Biochemist: The target is a bacterial histidine phosphatase family protein: MKTLILVRHAKSSWKDETLSDFDRPLSKRGKKDAPFMGKLLKKNGIKPDLVVASSAIRALETAEVICKEMDFPKEKLIYDKKLYAAGDDDIIRVINSVNDSVENLMIIAHNPGLTDLANMLSDKFIDNIPTAGVVELKFDESWADVRSQCCTFVSFEYPKKYQDK

The starting binder is a nanobody: QVQLQESGGGLVQAGGSLRLSCAASGSIDDISRTGWYRQAPGKQRELLASIFSFGFIKYADSVKDRFTISRDNAKNTVYLQINSLKPEDTAVYYCNSLVEVNDDDAALYWGQGTQVTVSS

Co-folded model of the target and the binder:
């Protein structure tokens, strides 16, 4: 039984016109949401064996914060530029390359590819994964065999679900 | 308002070193990124180094082995150590900071610059 955890990076800032899109940092909201979601994942017993994140700054920063909150060793965190602005097919190719010794994989990436991937992999429809949103999926096959409809939906968590009202 | 003030520039012989400072003052809540840039006469402004909220640092390839960015949060100051200076490093050096205003908004501030002149 393998677990795939899909994370959309936390909210980024648009206000620094001197930066490329790749280098846009987290906003103040993103810097609040990322540690909150990291703590939530730890409380829920999520324990990744491998974390692969887009190397875009907003995803990198999200990954480092979430991993810190989950006590995941920073030296095992992998950045992969192929996840930057990746479509679902590109994310699948990254997943398909993962060694089968990994049981719990976390991917930190971007929309629309991440939402498209979540909808491709299980029968659960998700309209949109919001920033810092997390989708948990399970399957009982090799990472090389991850494909359309191979997963069972487990949960969908996001910051607004827990905001006071 | 926030003000950024660069300092530490000057005239230096080739092979020498300088430490530039970018001191922030004013109504500062949080800074998402500070960057160092330089601009030589007739050239476009060039990004040299960035330091981000959570400590990630990025350098331009042209300077990655000679320049070091660091931060002192207690003083709201970001430093750029510039070593093994060459005549082509002669430029005005600027910092900018992306300062958070609220959860969904931020403002970009620039310093006035500090001149670095490297003699051969």

Numbering sequentially along each chain, where does it sit?

Structural biologist: Across target loops bearing Lys15, Asp16 and Asp23, and helices bearing Lys28, Arg29, Lys31, Ile57, Leu60 and Glu61. All structures and outcomes here are computed predictions of the interface, not measurements.

Biochemist: The first step changes binder Asp30 to Glu, Phe56 to Gly and Lys58 to Asp. Asp30 pairs with target Lys31, Phe56 rests on Ile57 and Leu60, and Lys58 pairs with Asp23. Verdict?

Structural biologist: Predicted detrimental, with no reliable pose. Glycine removes a hydrophobic surface and Asp58 could repel target Asp23, but the replacements can't be separated.

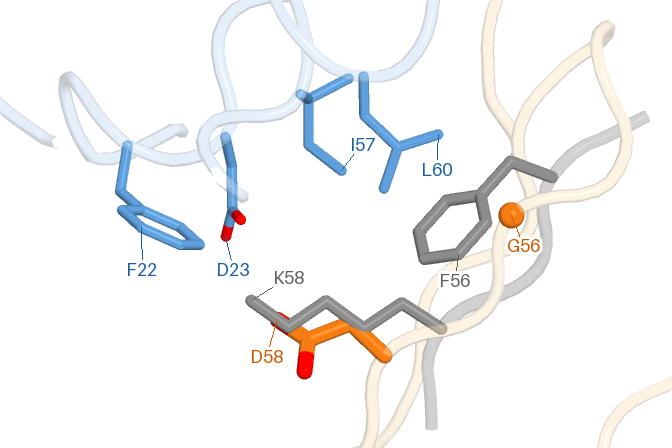
Binder Lys58 to Asp and Phe56 to Gly near target Asp23, Ile57 and Leu60, with old side chains gray, new ones orange and target residues blue. Here and below, any dashes link polar atoms that lie close in one sampled model; the text counts only contacts that most of the models share.

Biochemist: Binder Ser32 to Asp, with Asp103 to Tyr. Ser32 hydrogen-bonds to target Lys31 and the Leu26 backbone; Asp103 pairs with Arg29 and Lys32. Binding up, down or flat?

Structural biologist: Down, in the prediction, and the placement is uncertain. Disrupting either set of polar contacts could be responsible.

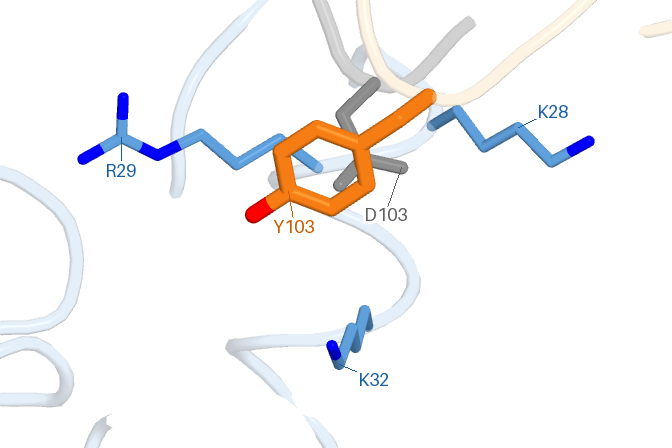
Binder Asp103 to Tyr near target Lys28, Arg29 and Lys32.

Biochemist: Binder Leu98 lies against target Lys15 and Asp16. Would Leu98 to Glu make the binder better?

Structural biologist: Probably not; it looks worse, and no dependable pose emerges. Although target Lys15 is positive, glutamate may sacrifice nonpolar packing and repel Asp16.

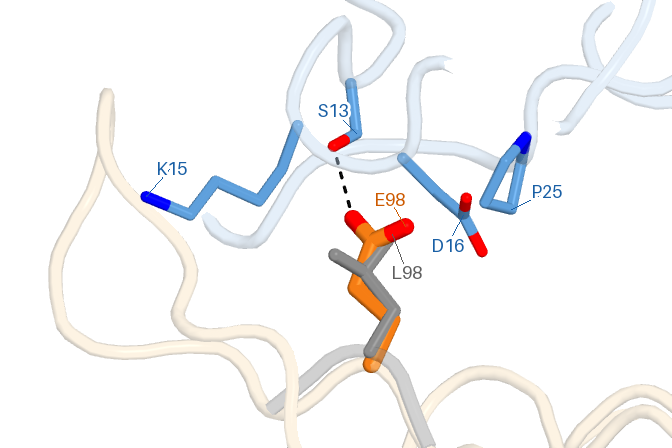
Binder Leu98 to Glu near target Lys15 and Asp16.

Biochemist: Binder Arg33 forms a salt bridge with target Asp16 and touches Leu19. Would Arg33 to Val hurt binding?

Structural biologist: No, it should help, and it becomes the baseline. Valine only grazes target Asp16, Leu19 and Pro25, and binder Ser53 loses its hydrogen bond to Lys31, so the contacts don't explain the gain.

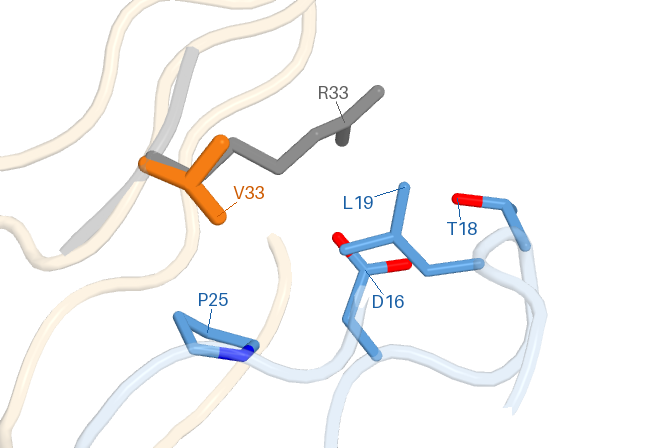
Binder Arg33 to Val near target Asp16, Leu19 and Pro25.

Biochemist: Binder Asp30 pairs with target Lys31, Ser53 brushes Lys31 and Glu61, and Leu98 meets Lys15 and Asp16. True or false: Asp30 to Trp, Ser53 to Ala and Leu98 to Trp together cost binding.

Structural biologist: True, predicted binding falls sharply, leaving no trustworthy pose. The bulky tryptophans may not fit, though no single replacement can be blamed.

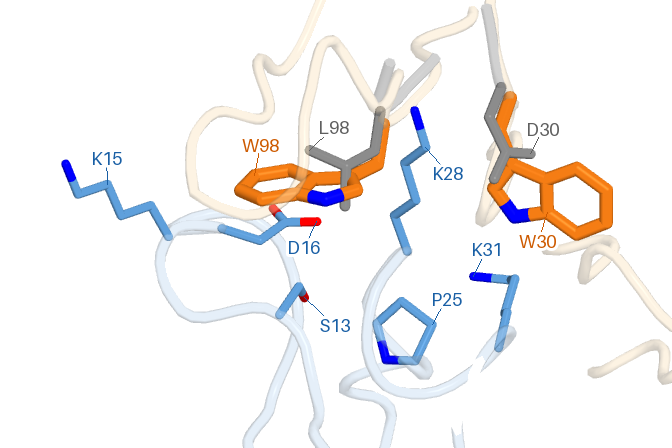
Binder Leu98 to Trp and Asp30 to Trp near target Lys15, Asp16 and Lys31.

Biochemist: Binder Phe54 to Tyr, Lys58 to Arg and Glu100 to Tyr. Phe54 contacts target Lys31, Glu61 and Val65, Lys58 pairs with Asp23, and Glu100 hydrogen-bonds to the Lys28 backbone. Verdict?

Structural biologist: Predicted beneficial, so all three join the baseline. The pose shifts. Tyr54 also reaches target Glu64, and Tyr100 lies along Ser27 and Lys28. Arg58 keeps the salt bridge while touching Ile57 and hydrogen-bonding to the Ser55 backbone, as arginine's broad, donor-rich tip allows. Any of these might contribute.

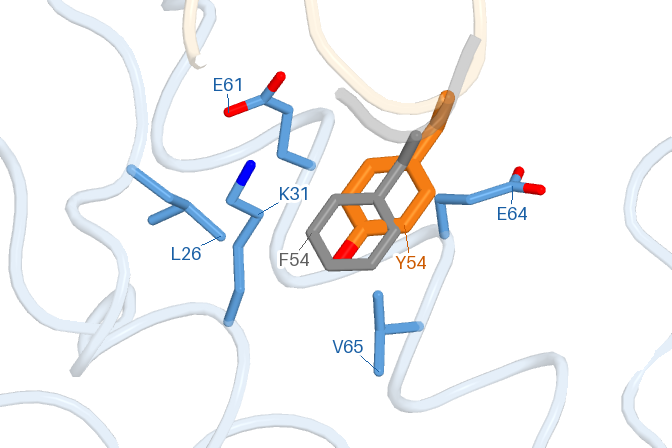
Binder Phe54 to Tyr near target Lys31, Glu61, Glu64 and Val65.

Biochemist: Binder Leu108 leans on target Asp16. Up, down or flat after Leu108 to Tyr?

Structural biologist: Modelled binding goes down. Tyrosine still touches Asp16, but binder Leu98 loses target Lys15, suggesting that the ring disturbs neighbouring packing.

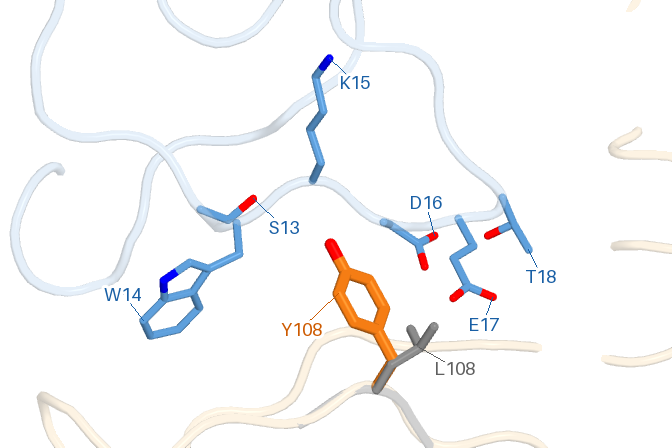
Binder Leu108 to Tyr near target Lys15, Asp16 and Thr18.

Biochemist: Binder Phe56 now sits against target Leu60, Glu61 and Glu64. Would Phe56 to Lys improve things?

Structural biologist: Probably not; it looks far worse, with no convincing pose. Despite the nearby glutamates, this spot seems to need a nonpolar cover for target Leu60.

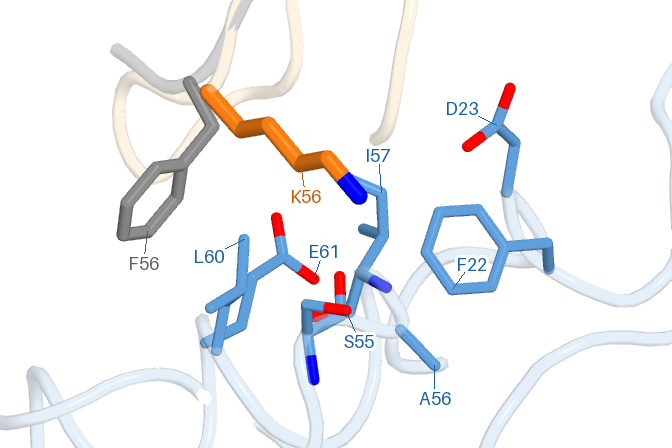
Binder Phe56 to Lys, laid onto the earlier pose, near target Ile57, Leu60 and Glu61.

Biochemist: Would Phe56 to Trp, at that same spot, hurt?

Structural biologist: No, likely no real effect, and Phe56 stays. Tryptophan keeps target Leu60 and Glu61 and trades Glu64 for Tyr79. Extra size apparently adds little.

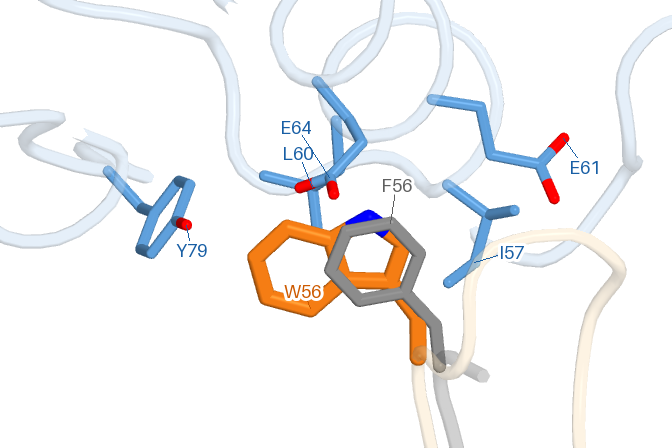
Binder Phe56 to Trp near target Leu60, Glu61 and Tyr79.

Biochemist: Binder Asp30 pairs with target Lys31, Arg58 engages Asp23, Ser55 and Ile57, and Leu98 touches Lys15. True or false: Asp30 to Thr, Arg58 to Gly and Leu98 to His would cost binding.

Structural biologist: True, a large predicted loss, and the pose is unresolved. Removing the charges that form those salt bridges is a plausible cause, but His98 may matter too.

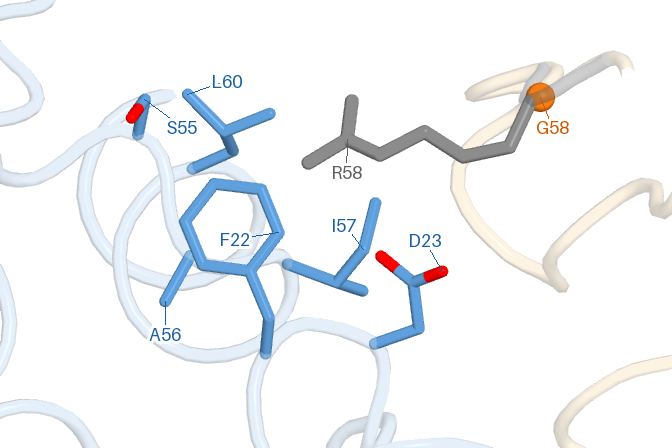
Binder Arg58 to Gly, laid onto the earlier pose, near target Asp23, Ser55 and Ile57.

Biochemist: Binder Ser53 now hydrogen-bonds to target Lys31 and, through its backbone, Glu61. Verdict on Ser53 to Pro?

Structural biologist: Detrimental, as modelled. Proline makes only glancing contact with both, and binder Ser32 lets go of target Pro25 and Leu26. Lacking a hydroxyl and a backbone NH, proline presumably can't maintain serine's bonds.

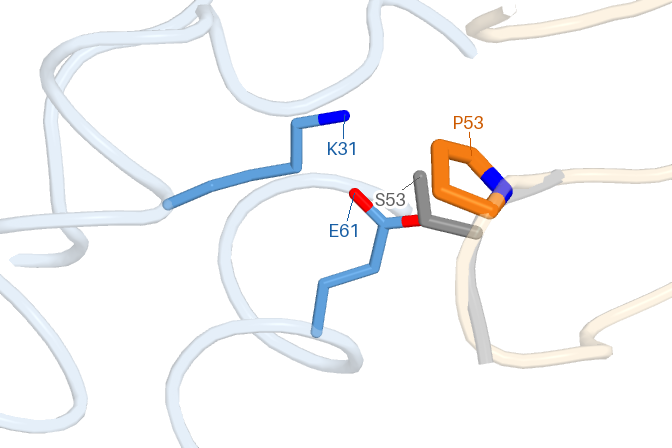
Binder Ser53 to Pro near target Lys31 and Glu61.

Biochemist: Binder Phe56 to Ile, with Asp103 to Thr. Phe56 covers target Leu60, Glu61 and Glu64; Asp103 now pairs with Lys28 and Lys32. Which way does binding go?

Structural biologist: Up, by prediction, and both are kept. Ile56 covers the same residues, Thr103 only skims the lysines, and binder Ser53 gains a hydrogen bond to target Glu61. Position 56 seemingly needs no ring, though neither replacement earns the credit alone.

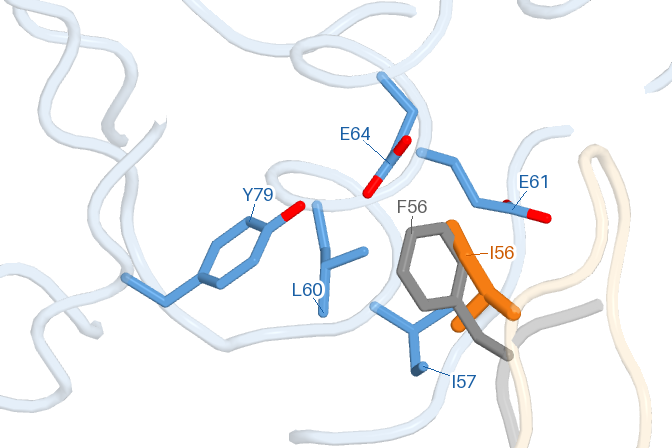
Binder Phe56 to Ile near target Leu60, Glu61 and Glu64.

Biochemist: Binder Ile28 has no lasting target contact. Would Ile28 to Thr make the binder better?

Structural biologist: Probably, yes, and the baseline takes it. Threonine makes no stable contact either. Binder Asp30 switches from target Lys31 to Lys28, which binder Asp29 releases; Leu98 regains Asp16, and Tyr100 hydrogen-bonds to the Leu26 backbone. The effect may be indirect, through the shape of CDR1.

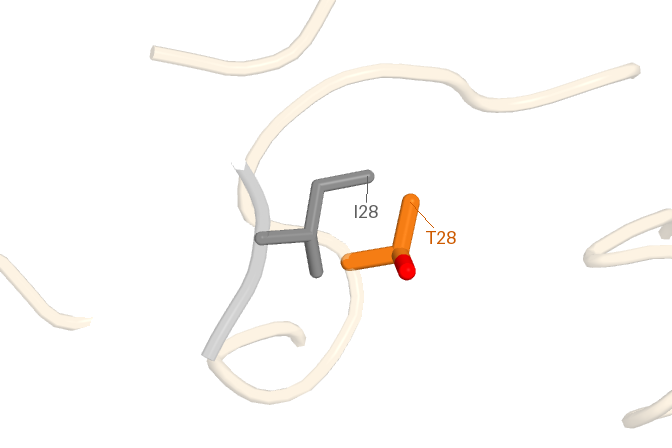
Binder Ile28 to Thr, the old binder laid onto the new pose, with no target residue close enough to draw.

Biochemist: Binder Val101 also lacks a steady target contact. Would Val101 to Ile hurt?

Structural biologist: No real effect is expected, so valine remains. Isoleucine stays clear too, its extra carbon apparently finding nothing to touch.

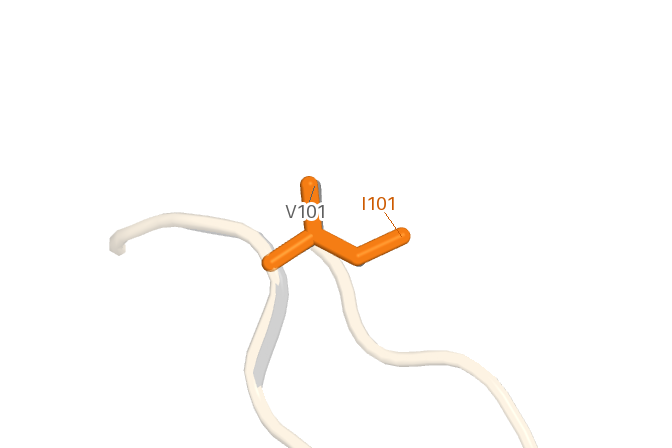
Binder Val101 to Ile, with no target residue close enough to draw.

Biochemist: Binder Asp30 pairs with target Lys28, Ile56 covers Leu60, Glu61 and Glu64, and Asp104 pairs with Arg29. True or false: Asp30 to Glu, Ile56 to Thr and Asp104 to Asn would cost binding.

Structural biologist: True, much of the predicted binding is lost. Glu30 keeps its salt bridge, but Thr56 moves to target Ile57 and Leu60, and neutral Asn104 hardly reaches Arg29. The smaller, polar threonine and the missing charge are the likelier causes.

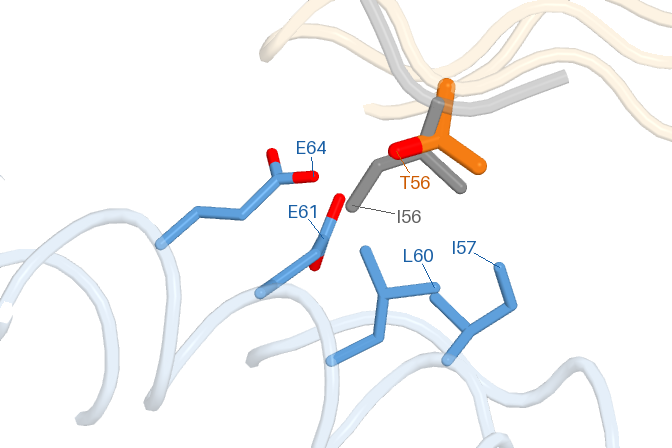
Binder Ile56 to Thr near target Ile57, Leu60, Glu61 and Glu64.

Biochemist: Binder Leu98 again contacts target Lys15 and Asp16. Verdict on Leu98 to Ile?

Structural biologist: Predicted detrimental. Isoleucine swaps target Lys15 for Leu19, while binder Tyr37, Ala106 and Leu108 lose packing against Thr18, Lys15 and Asp16, respectively. Shape seems to matter here as well as hydrophobicity.

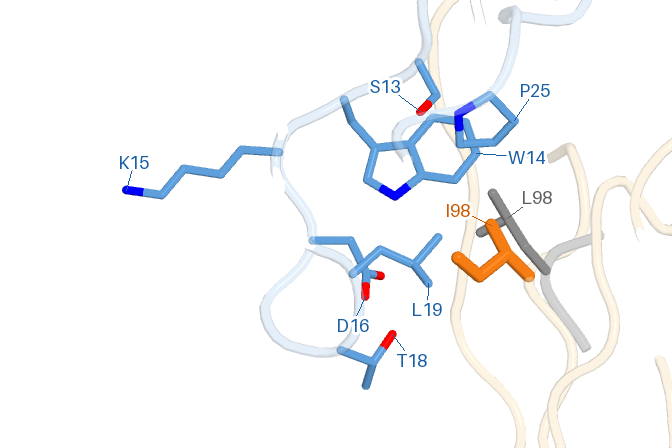
Binder Leu98 to Ile near target Lys15, Asp16 and Leu19.

Biochemist: Which design comes out best?

Structural biologist: The baseline carrying Thr28, Val33, Tyr54, Ile56, Arg58, Tyr100 and Thr103, predicted to be far better than the start, with a confidently modelled interface: QVQLQESGGGLVQAGGSLRLSCAASGSTDDISVTGWYRQAPGKQRELLASIFSYGIIRYADSVKDRFTISRDNAKNTVYLQINSLKPEDTAVYYCNSLVYVNTDDAALYWGQGTQVTVSS

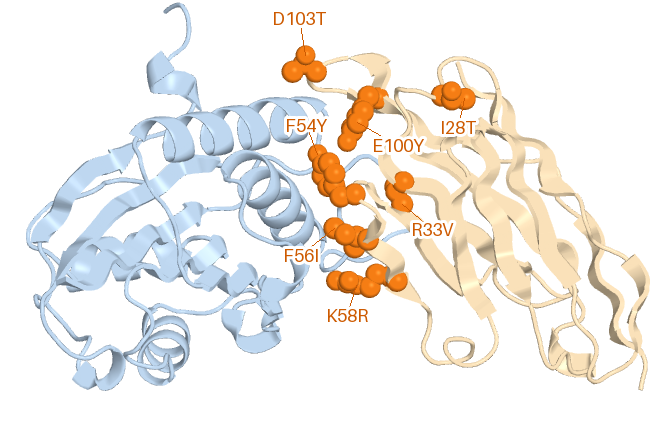
The final complex, target pale blue and binder pale orange, with side chains that differ from the start as orange spheres.

Biochemist: What does this target want from a binder?

Structural biologist: The predictions favor hydrophobic packing flanked by matched charges. In CDR2, that means aromatics at 52 and 54 against target Ile57 and Val65, a sizeable nonpolar residue at 56 over Leu60, serine at 53 bonding to Lys31 and Glu61, and arginine at 58 facing Asp23.

The target's loop from Lys15 to Thr18 suits binder leucines at 98 and 108, supported by framework Tyr37 and Trp110. Binder Tyr100 lies along target Ser27 and Lys28, while aspartates at 30, 104 and 105 meet Lys28, Arg29 and Lys15. Several of these preferences rest on grouped replacements or contacts alone. Not every salt bridge is needed: the binder does well with valine at 33 and threonine at 103.

The predictions argue against lysine at 56, proline at 53, tyrosine at 108, and glutamate or even isoleucine at 98.